# Changing a minibinder's interface with a Uma2 family endonuclease

The target is a Uma2 family endonuclease from *Capillibacterium thermochitinicola*, possibly a single domain of it.

Target sequence: MANKFSSWFEGKKCFPLALPLDVTLYKEGKPNVVQPDLLVICDQENIKEDDTYMGTPTLVVEILSEKTRSRDLIKKLDLYMQSGVEEYWIVNPFAEEITVYWFKEREIENSTTFKKGERAASFVFPGLGIDVNAVFG

Starting binder sequence: MSRRERRAADRVSLDRQLRTLDTFIRHRARDGADASEADLRAFRRSWLEALAEEFPVFADEVRRLI

Backbone model:
């Protein structure tokens, strides 16, 4: 997944990061720190000299694990939507699905779930996508 | 922040998150996910239980929605 994102964003304003990075996002005036599995940054001016990122990523990817509770998934969806993230990908290796949420004006504008045999596609970045078979093998 | 102000802020936050839940359930049911009606009810219940824990002042109201 990270390689496909890196290729697609080559030479573009925005860029992906797949390294663990603390991201501070605000919901209702309160800070929440997360480490997304992959994010797309379009506001490079908010990366500090010590590589601390204090901005809001445009796109976030989270890969579910056995430790993920439904409550944690719900809280992350609400946080990303309310903090100004525009697109959120939930990669579910147990169902072998990728769900893509498009947030607009802090609401769910649209969503689509992609299964094996389909190509998961971004709402915010036309042409960005990944073969679901390539994610799950 | 006073108790009155905290209660008012919690009311606003709870109402917004209840609307988010409704929106999420509608999209989950229509977005091609492998989610049965029983799965959606269980997910909704889990979300409502989490909200009751987050907002103890409104917990009885929230649990009645289950």
């Amino acid at each position: 997944m990270a390689n496909k994102f890196s290729s697609w964003f080559e030479g573009k304003k925005c860029f992906p990061l797949a390294l663990p990075l603390d991201v501070t996002l605000y919901k209702e005036g309160k800070p929440n720190v997360v480490q997304p599995d992959l994010l797309v940054i379009c506001d490079q001016e908010n990366i500090k000299e010590d590589d601390t990122y204090m901005g809001t990523p445009t796109l976030v990817v989270e890969i579910l694990s056995e430790k993920t509770r439904s409550r944690d998934l719900i809280k992350k969806l609400d946080l990303y939507m309310q903090s100004g993230v525009e697109e959120y990908w939930i990669v579910n290796p147990f169902a072998e699905e990728i769900t893509v949420y498009w947030f607009k004006e802090r609401e769910i504008e649209n969503s689509t779930t992609f299964k094996k045999g389909e190509r998961a596609a971004s709402f915010v970045f036309p042409g960005l996508g990944i073969d679901v078979n390539a994610v799950f093998g | 922040m006073s108790r009155r102000e905290r209660r008012a802020a919690d009311r606003v936050s709870l109402d917004r998150q209840l609307r988010t839940l409704d929106t999420f359930i509608r999209h989950r049911a229509r977005d091609g996910a492998d989610a049965s009606e029983a799965d959606l009810r269980a997910f909704r219940r889990s979300w409502l239980e989490a909200l009751a824990e987050e907002f103890p002042v409104f917990a009885d109201e929230v649990r009645r929605l289950i």

All structures and effects on binding described here are computed predictions, not measurements.

## Helix 1 and the loop that follows it

Trial 1 makes G32E in the binder's loop, where the Gly32 backbone hydrogen-bonds to target Lys115. The variant comes out behind in the prediction, so the starting design remains the template, the best design so far and the base for the next change. No reliable binding pose emerges. The loop may need a backbone shape that glycine adopts more easily than glutamate.

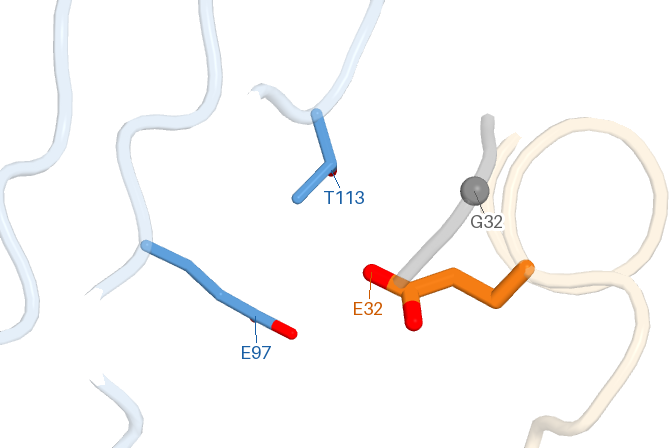
G32E overlaid on the template's pose near target Glu97 and Thr113, with the old side chain gray, the new one orange and target residues blue. Dashes in these pictures mark polar contacts in a single prediction; the text follows the consensus of the predictions, so the two can differ.

Trial 2 is R16K, in helix 1. Binder Arg16 forms salt bridges with target Glu28 and Asp78, rests against Gln82 and lies near the like-charged Lys27. The change is predicted to be severely damaging, and the binder's placement becomes uncertain. Lysine keeps the charge, so what matters is probably arginine's broad guanidinium group, which can engage both acids at once.

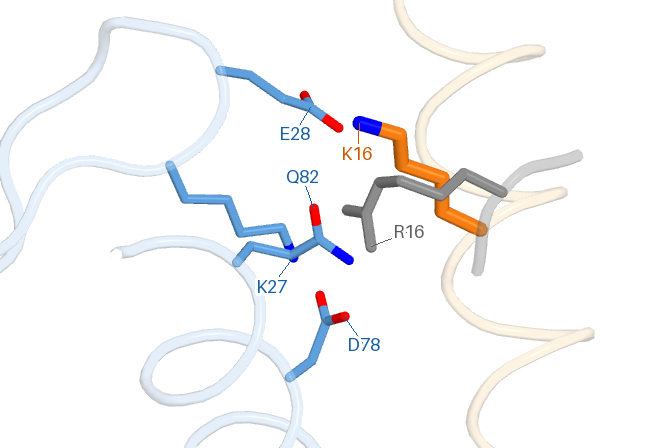
R16K beside target Lys27, Glu28, Asp78 and Gln82.

Trial 3, R16H+Q17N, replaces the same bridging arginine along with binder Gln17, which only grazes target Lys27 and Asp78. The pair comes out far behind in the prediction, with no dependable pose. Histidine is shorter and mostly uncharged, so lost salt bridges are a plausible cause, although the two changes cannot be separated.

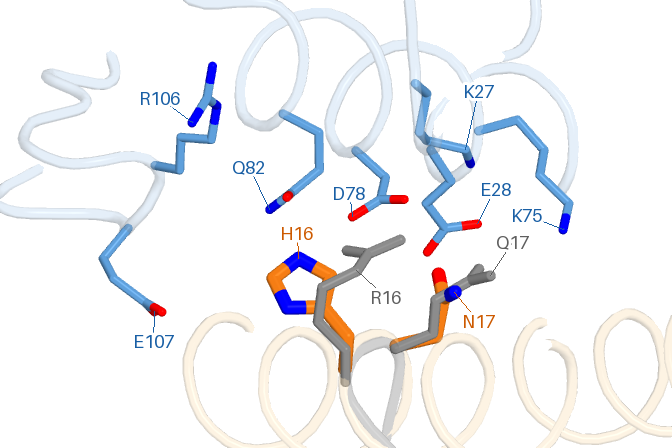
R16H+Q17N overlaid on the template's pose, with target Lys27, Glu28, Asp78 and Gln82 among the residues drawn.

Trial 4 moves along the helix to H27Y. Binder His27 lies against target Ile108 and Asn110 and hydrogen-bonds to Ser111, all in a strand. This change is predicted to be advantageous and enters the template. Tyr27 covers all three residues and hydrogen-bonds to the backbone of target Glu109, suggesting that a larger ring tipped with a hydroxyl suits the strand. Elsewhere, binder Arg19 gains a salt bridge with target Glu107, and binder Arg30 and Asp31 bond to the target backbone at Ser111 and Thr113.

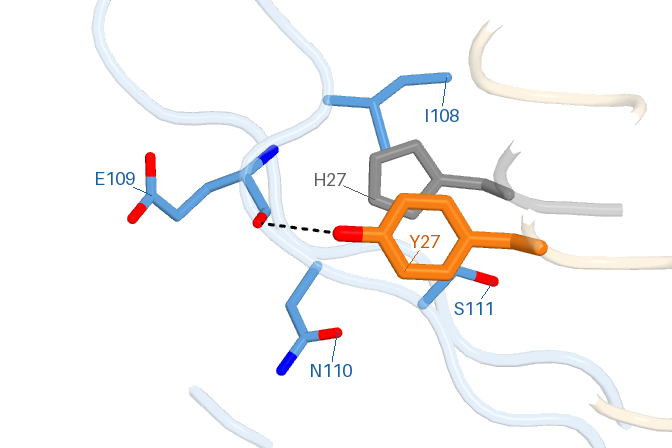
H27Y against target Ile108, Glu109, Asn110 and Ser111.

Trial 5, Y27N, exchanges that strand-covering ring for a small amide. It comes out behind in the prediction. Binder Asn27 hydrogen-bonds to target Ser111 but loses the packing and the bond to Glu109. A polar contact alone seems a poor substitute for the ring's surface.

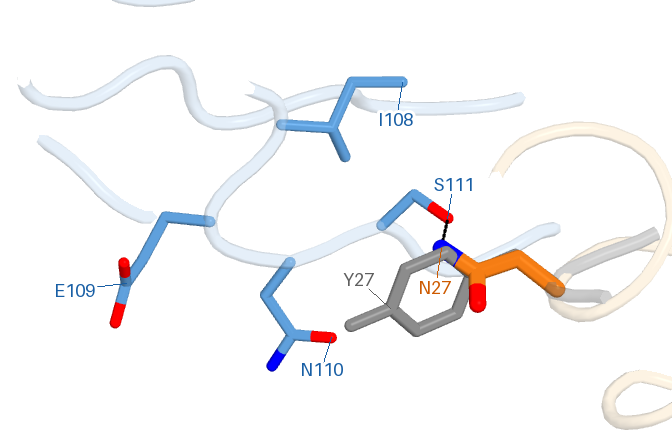
Y27N beside target Ile108, Glu109, Asn110 and Ser111.

Trial 6 combines R19F+D31G+A33L+D34Y. Binder Arg19 pairs with target Glu107, binder Asp31 and Ala33 touch target Thr113, and the backbones of binder Asp31 and Asp34 bond to target Lys115 and Glu97, respectively. The combination is predicted to be very damaging and yields no trustworthy pose. A glycine that loosens the helix end and bulkier loop residues could both contribute, but no single change can be blamed.

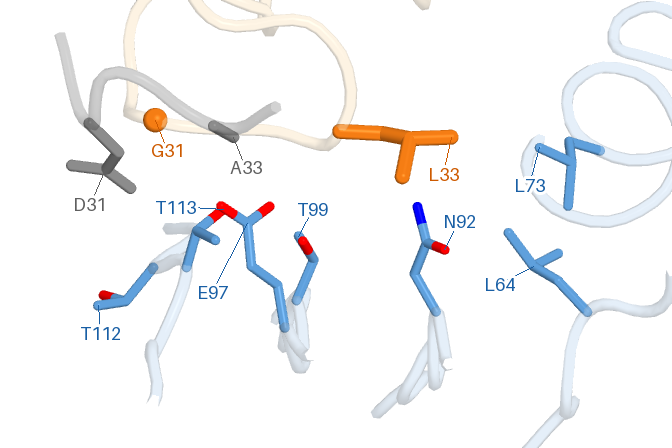
D31G+A33L with nearby target residues including Glu97, Thr99, Thr112 and Thr113.

## The helical faces against the target's strands and helix

Trial 7, Y27P+S46G, removes the binder's strand-contacting tyrosine and its Ser46, which hydrogen-bonds from helix 2 to target Ser70. In the prediction this variant falls far behind, and it cannot be placed reliably. Proline interrupts helical hydrogen bonding and glycine adds flexibility, so the fold may suffer along with the contacts.

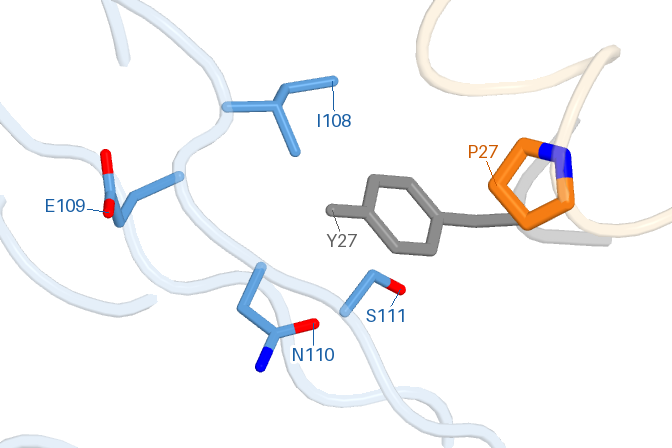
Y27P overlaid on the template's pose beside target Ile108, Glu109, Asn110 and Ser111.

Trial 8 tests Q17K. In the current template, binder Gln17 rests against target Asp78. The change is predicted to be damaging. Lys17 only brushes target Glu28 and Asp78 and forms no salt bridge. A complementary charge apparently offers little when the side chain does not settle against its partner.

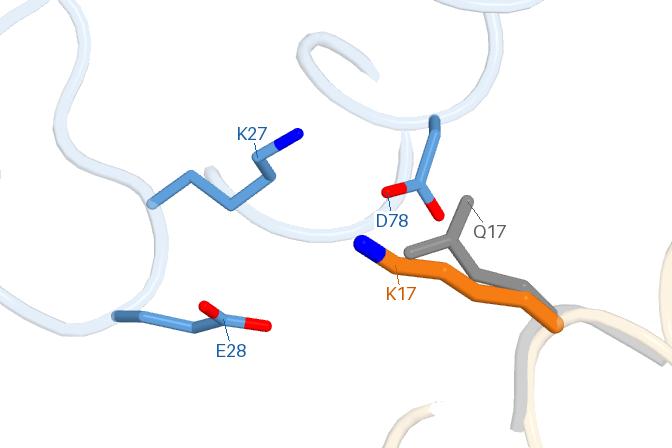
Q17K near target Lys27, Glu28 and Asp78.

Trial 9 is F24V, where binder Phe24 sits against target Leu77 and Tyr101. The variant comes out far ahead in the prediction and becomes the template. Val24 keeps only the Tyr101 contact, but binder Gln17 now hydrogen-bonds to target Asp78, and binder Arg28 pairs with target Glu97, though close to the positive Lys115. Some contacts lapse, including that of binder Arg19 with target Glu107. The smaller side chain may let the helix seat better as a whole.

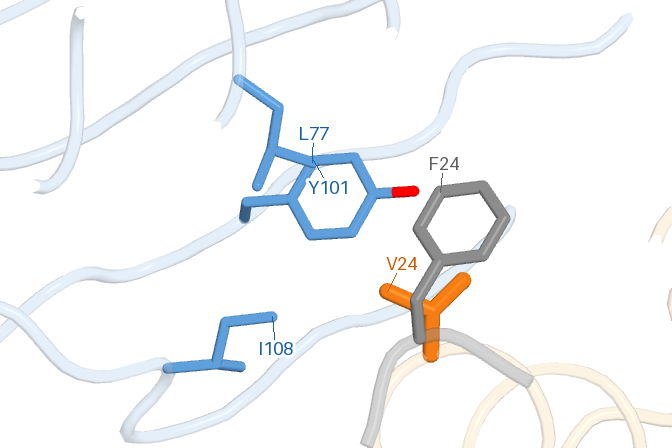
F24V facing target Leu77, Tyr101 and Ile108.

Trial 10 makes V24I+R28L+R30Y+A33H. On the target, Tyr101 meets binder Val24, Glu97 pairs with binder Arg28, Asn110 and Ser111 bond to binder Arg30, and Thr113 and Lys115 contact binder Ala33. The set is predicted to be strongly damaging, leaving no credible pose. Losing the arginines' polar contacts and adding bulk at two small positions are both possible causes.

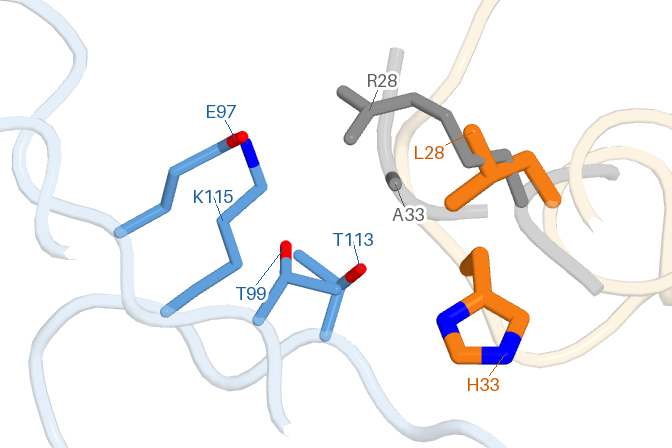
R28L+A33H overlaid on the template's pose near target Glu97, Thr99, Thr113 and Lys115.

Trial 11 is S13L+R16N+Q17F+E53P. Binder Ser13 skims the target's Glu28 and Asp78, binder Arg16 bridges them, and binder Gln17 bonds to Asp78. In helix 2, binder Glu53 pairs with target Arg71. The design comes out far behind in the prediction, its pose unresolved. This agrees with the earlier replacements of Arg16, though a helical proline or the other changes could also be responsible.

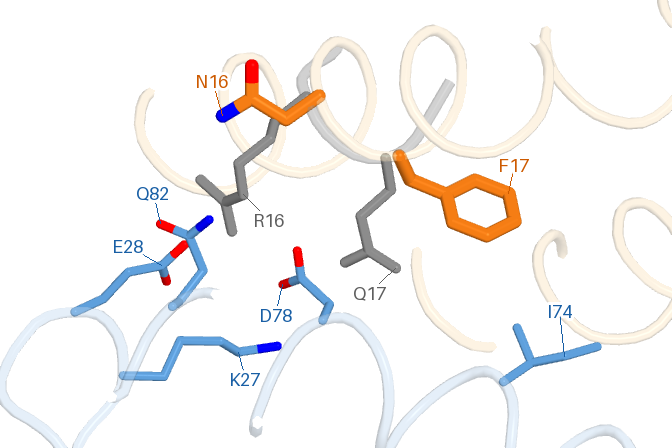
R16N+Q17F overlaid on the template's pose near target Lys27, Glu28, Ile74, Asp78 and Gln82.

## Helix 2 and the surface around target Ile74

Trial 12 makes W47Q+A50G. Binder Trp47 lies on target Ile74 and Leu77, and binder Ala50 touches target Arg71. The pair is predicted to be advantageous, and both changes are carried forward. Gln47 contacts target Arg71, Leu73 and Ile74 and hydrogen-bonds to the backbone of the latter two, while Gly50 makes little contact. Binder Gln17, Thr20 and Leu21 now close around target Ile74, although binder Arg28 loses its salt bridge. Less bulk on helix 2 plausibly gives helix 1 access to this hydrophobic side chain.

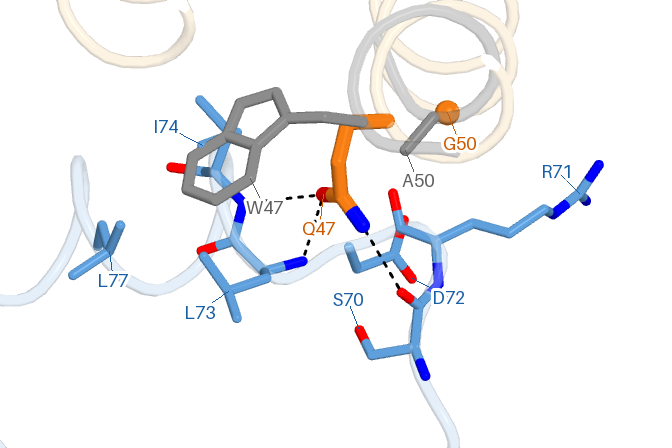
W47Q+A50G beside target Ser70, Arg71, Asp72, Leu73, Ile74 and Leu77.

Trial 13, Y27H+Q47W, restores two starting residues. Binder Tyr27 now lies on target Asn110 and Ser111, and binder Gln47 has the contacts just described. The reversion comes out behind in the prediction. His27 touches target Asn110 and bonds to Ser111, and Trp47 returns to target Ile74 and Leu77. Binder Gln17, Thr20 and Leu21 lose Ile74, supporting the idea that tryptophan competes with them, though histidine may share the cost.

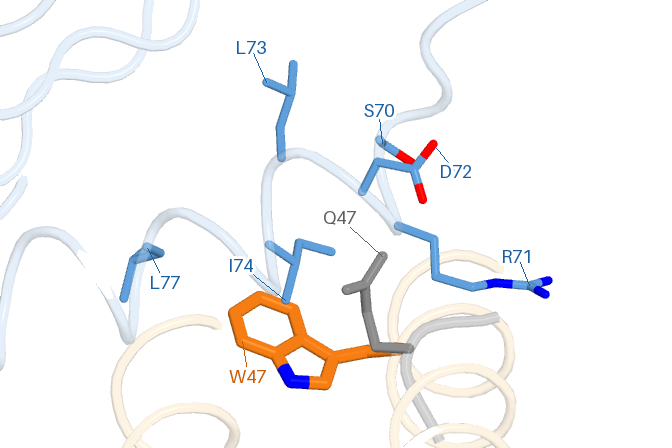
Q47W beside target Ser70, Arg71, Asp72, Leu73, Ile74 and Leu77.

Trial 14, E54Q, neutralizes binder Glu54, which leans on target Lys75. The change is predicted to be highly damaging in this template, and no reliable pose results. Weaker attraction to the lysine is conceivable, but the contacts do not explain so large an effect.

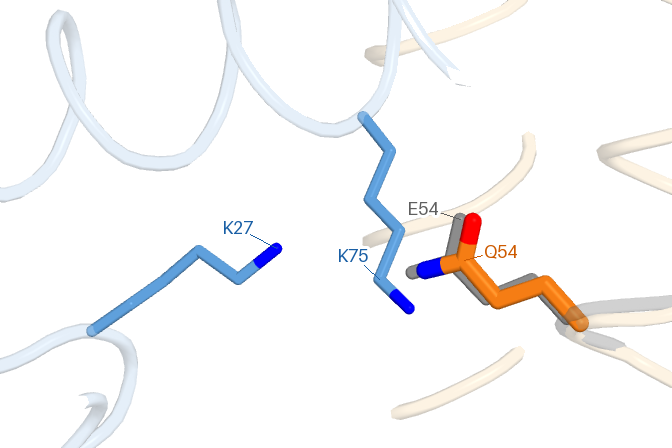
E54Q overlaid on the template's pose near target Lys27 and Lys75.

Trial 15 pairs S13Q+Q47A. Binder Ser13 hydrogen-bonds to target Glu28 here, and binder Gln47 to the target backbone at Leu73 and Ile74. The pair is predicted to be tolerated, about level with the template, which stays unchanged. Both new residues make only glancing contact, while binder Thr20 picks up target Leu77 and Met81. Glutamine's bonds at position 47 thus look dispensable, hinting that trial 12 owed more to making room.

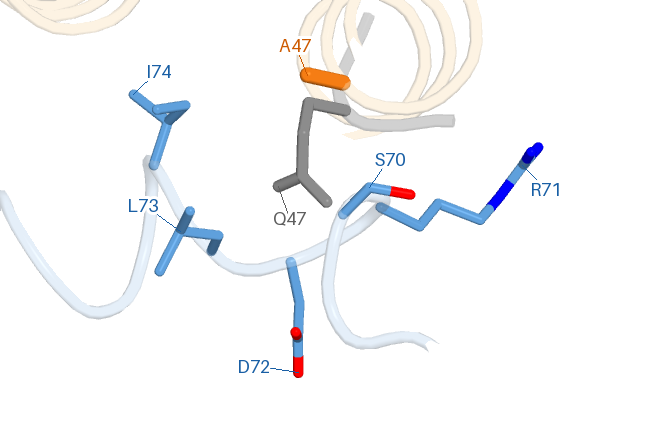
Q47A near target Ser70, Arg71, Asp72, Leu73 and Ile74.

## The centre and rims of the interface

Trial 16 is L21I+D31K. Binder Leu21 touches target Ile74, while binder Asp31 lies against target Thr113 and bonds to its backbone. The prediction puts this variant far behind. Ile21 scarcely reaches the target, Lys31 has no lasting contact, and binder Gln17 and Thr20 also leave Ile74. Weakening the central packing, the strand attachment or both could account for the loss.

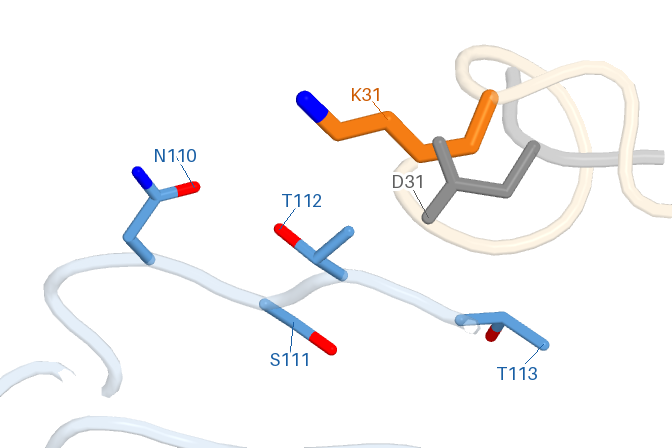
D31K beside target Asn110, Ser111, Thr112 and Thr113.

Trial 17 combines S13K+Y27F+D31T+A33G. Binder Ser13 bonds to target Glu28, binder Tyr27 covers target Asn110 and Ser111, and binder Asp31 and Ala33 meet target Thr113. Together the changes are predicted to be severely damaging. Phe27 still lies on the strand and Lys13 grazes target Glu28, while Thr31 bonds to the backbone of target Ser111 and Gly33 has no stable partner. Losing these contacts with Thr113 is a possible cause shared with trial 16, although neither trial isolates it.

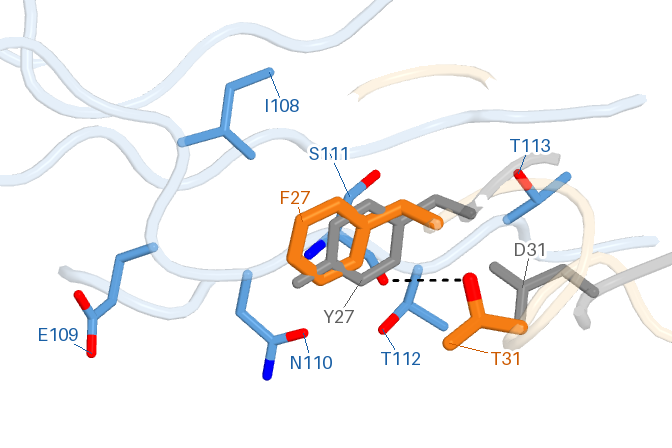
Y27F+D31T along the target strand from Ile108 to Thr113.

Trial 18 makes T23I+D34F+S46E+E54Q. Binder Thr23 touches target Ile108, binder Asp34 has no persistent contact, binder Ser46 grazes target Arg71, and binder Glu54 rests on target Lys75. The variant comes out ahead in the prediction, and all four changes are kept. Glu46 hydrogen-bonds to target Ser70 and forms a salt bridge with Arg71. Ile23 and Gln54 keep their predecessors' partners, and Phe34 finds none. Binder Arg28 and Glu53 gain salt bridges with target Glu97 and Arg69, respectively. Better charge pairing is a likely contributor, but no change earns the credit alone. E54Q was very damaging by itself, so its effect appears to depend on the surrounding sequence.

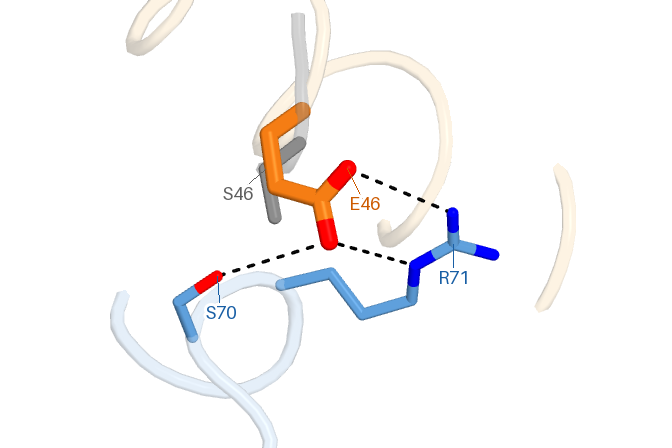
S46E beside target Ser70 and Arg71.

## The interface as a whole

The best design overall is that of trial 18, which comes out far ahead of the start in the prediction and has a confidently modelled interface. It carries T23I+F24V+H27Y+D34F+S46E+W47Q+A50G+E54Q.

Final binder sequence: MSRRERRAADRVSLDRQLRTLDIVIRYRARDGAFASEADLRAFRREQLEGLAEQFPVFADEVRRLI

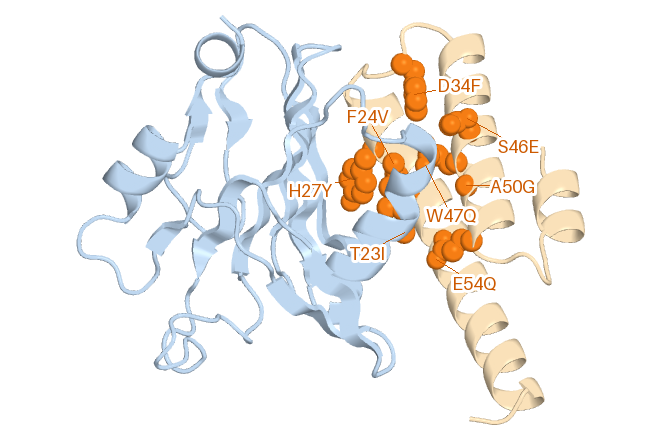
The final complex, with the target pale blue, the binder pale orange and side chains that differ from the start shown as orange spheres.

On binder helix 1, the predictions favor arginine at position 16 to span target Glu28 and Asp78, a compact hydrophobic valine at 24 against target Tyr101, and tyrosine at 27 along the target strand from Ile108 to Ser111. They also prefer glutamine to lysine at 17, next to target Asp78, and glycine to glutamate at loop position 32. Single changes support each of these preferences.

With less certainty, because the evidence comes from combined changes, the predictions favor a modest side chain at binder position 47, leaving target Ile74 open to binder Gln17, Thr20 and Leu21. They also favor keeping binder Asp31 and Ala33 beside target Thr113, and placing acids at binder positions 46 and 53 opposite the target's Arg69 and Arg71 patch.

The predictions argue against large aromatic residues at binder positions 24 and 47, substitutes for Arg16 even of the same charge, and probably prolines within either helix. Overall, they favor side chains small enough to let both helices settle around target Ile74, with polar groups around that centre long enough to reach their partners.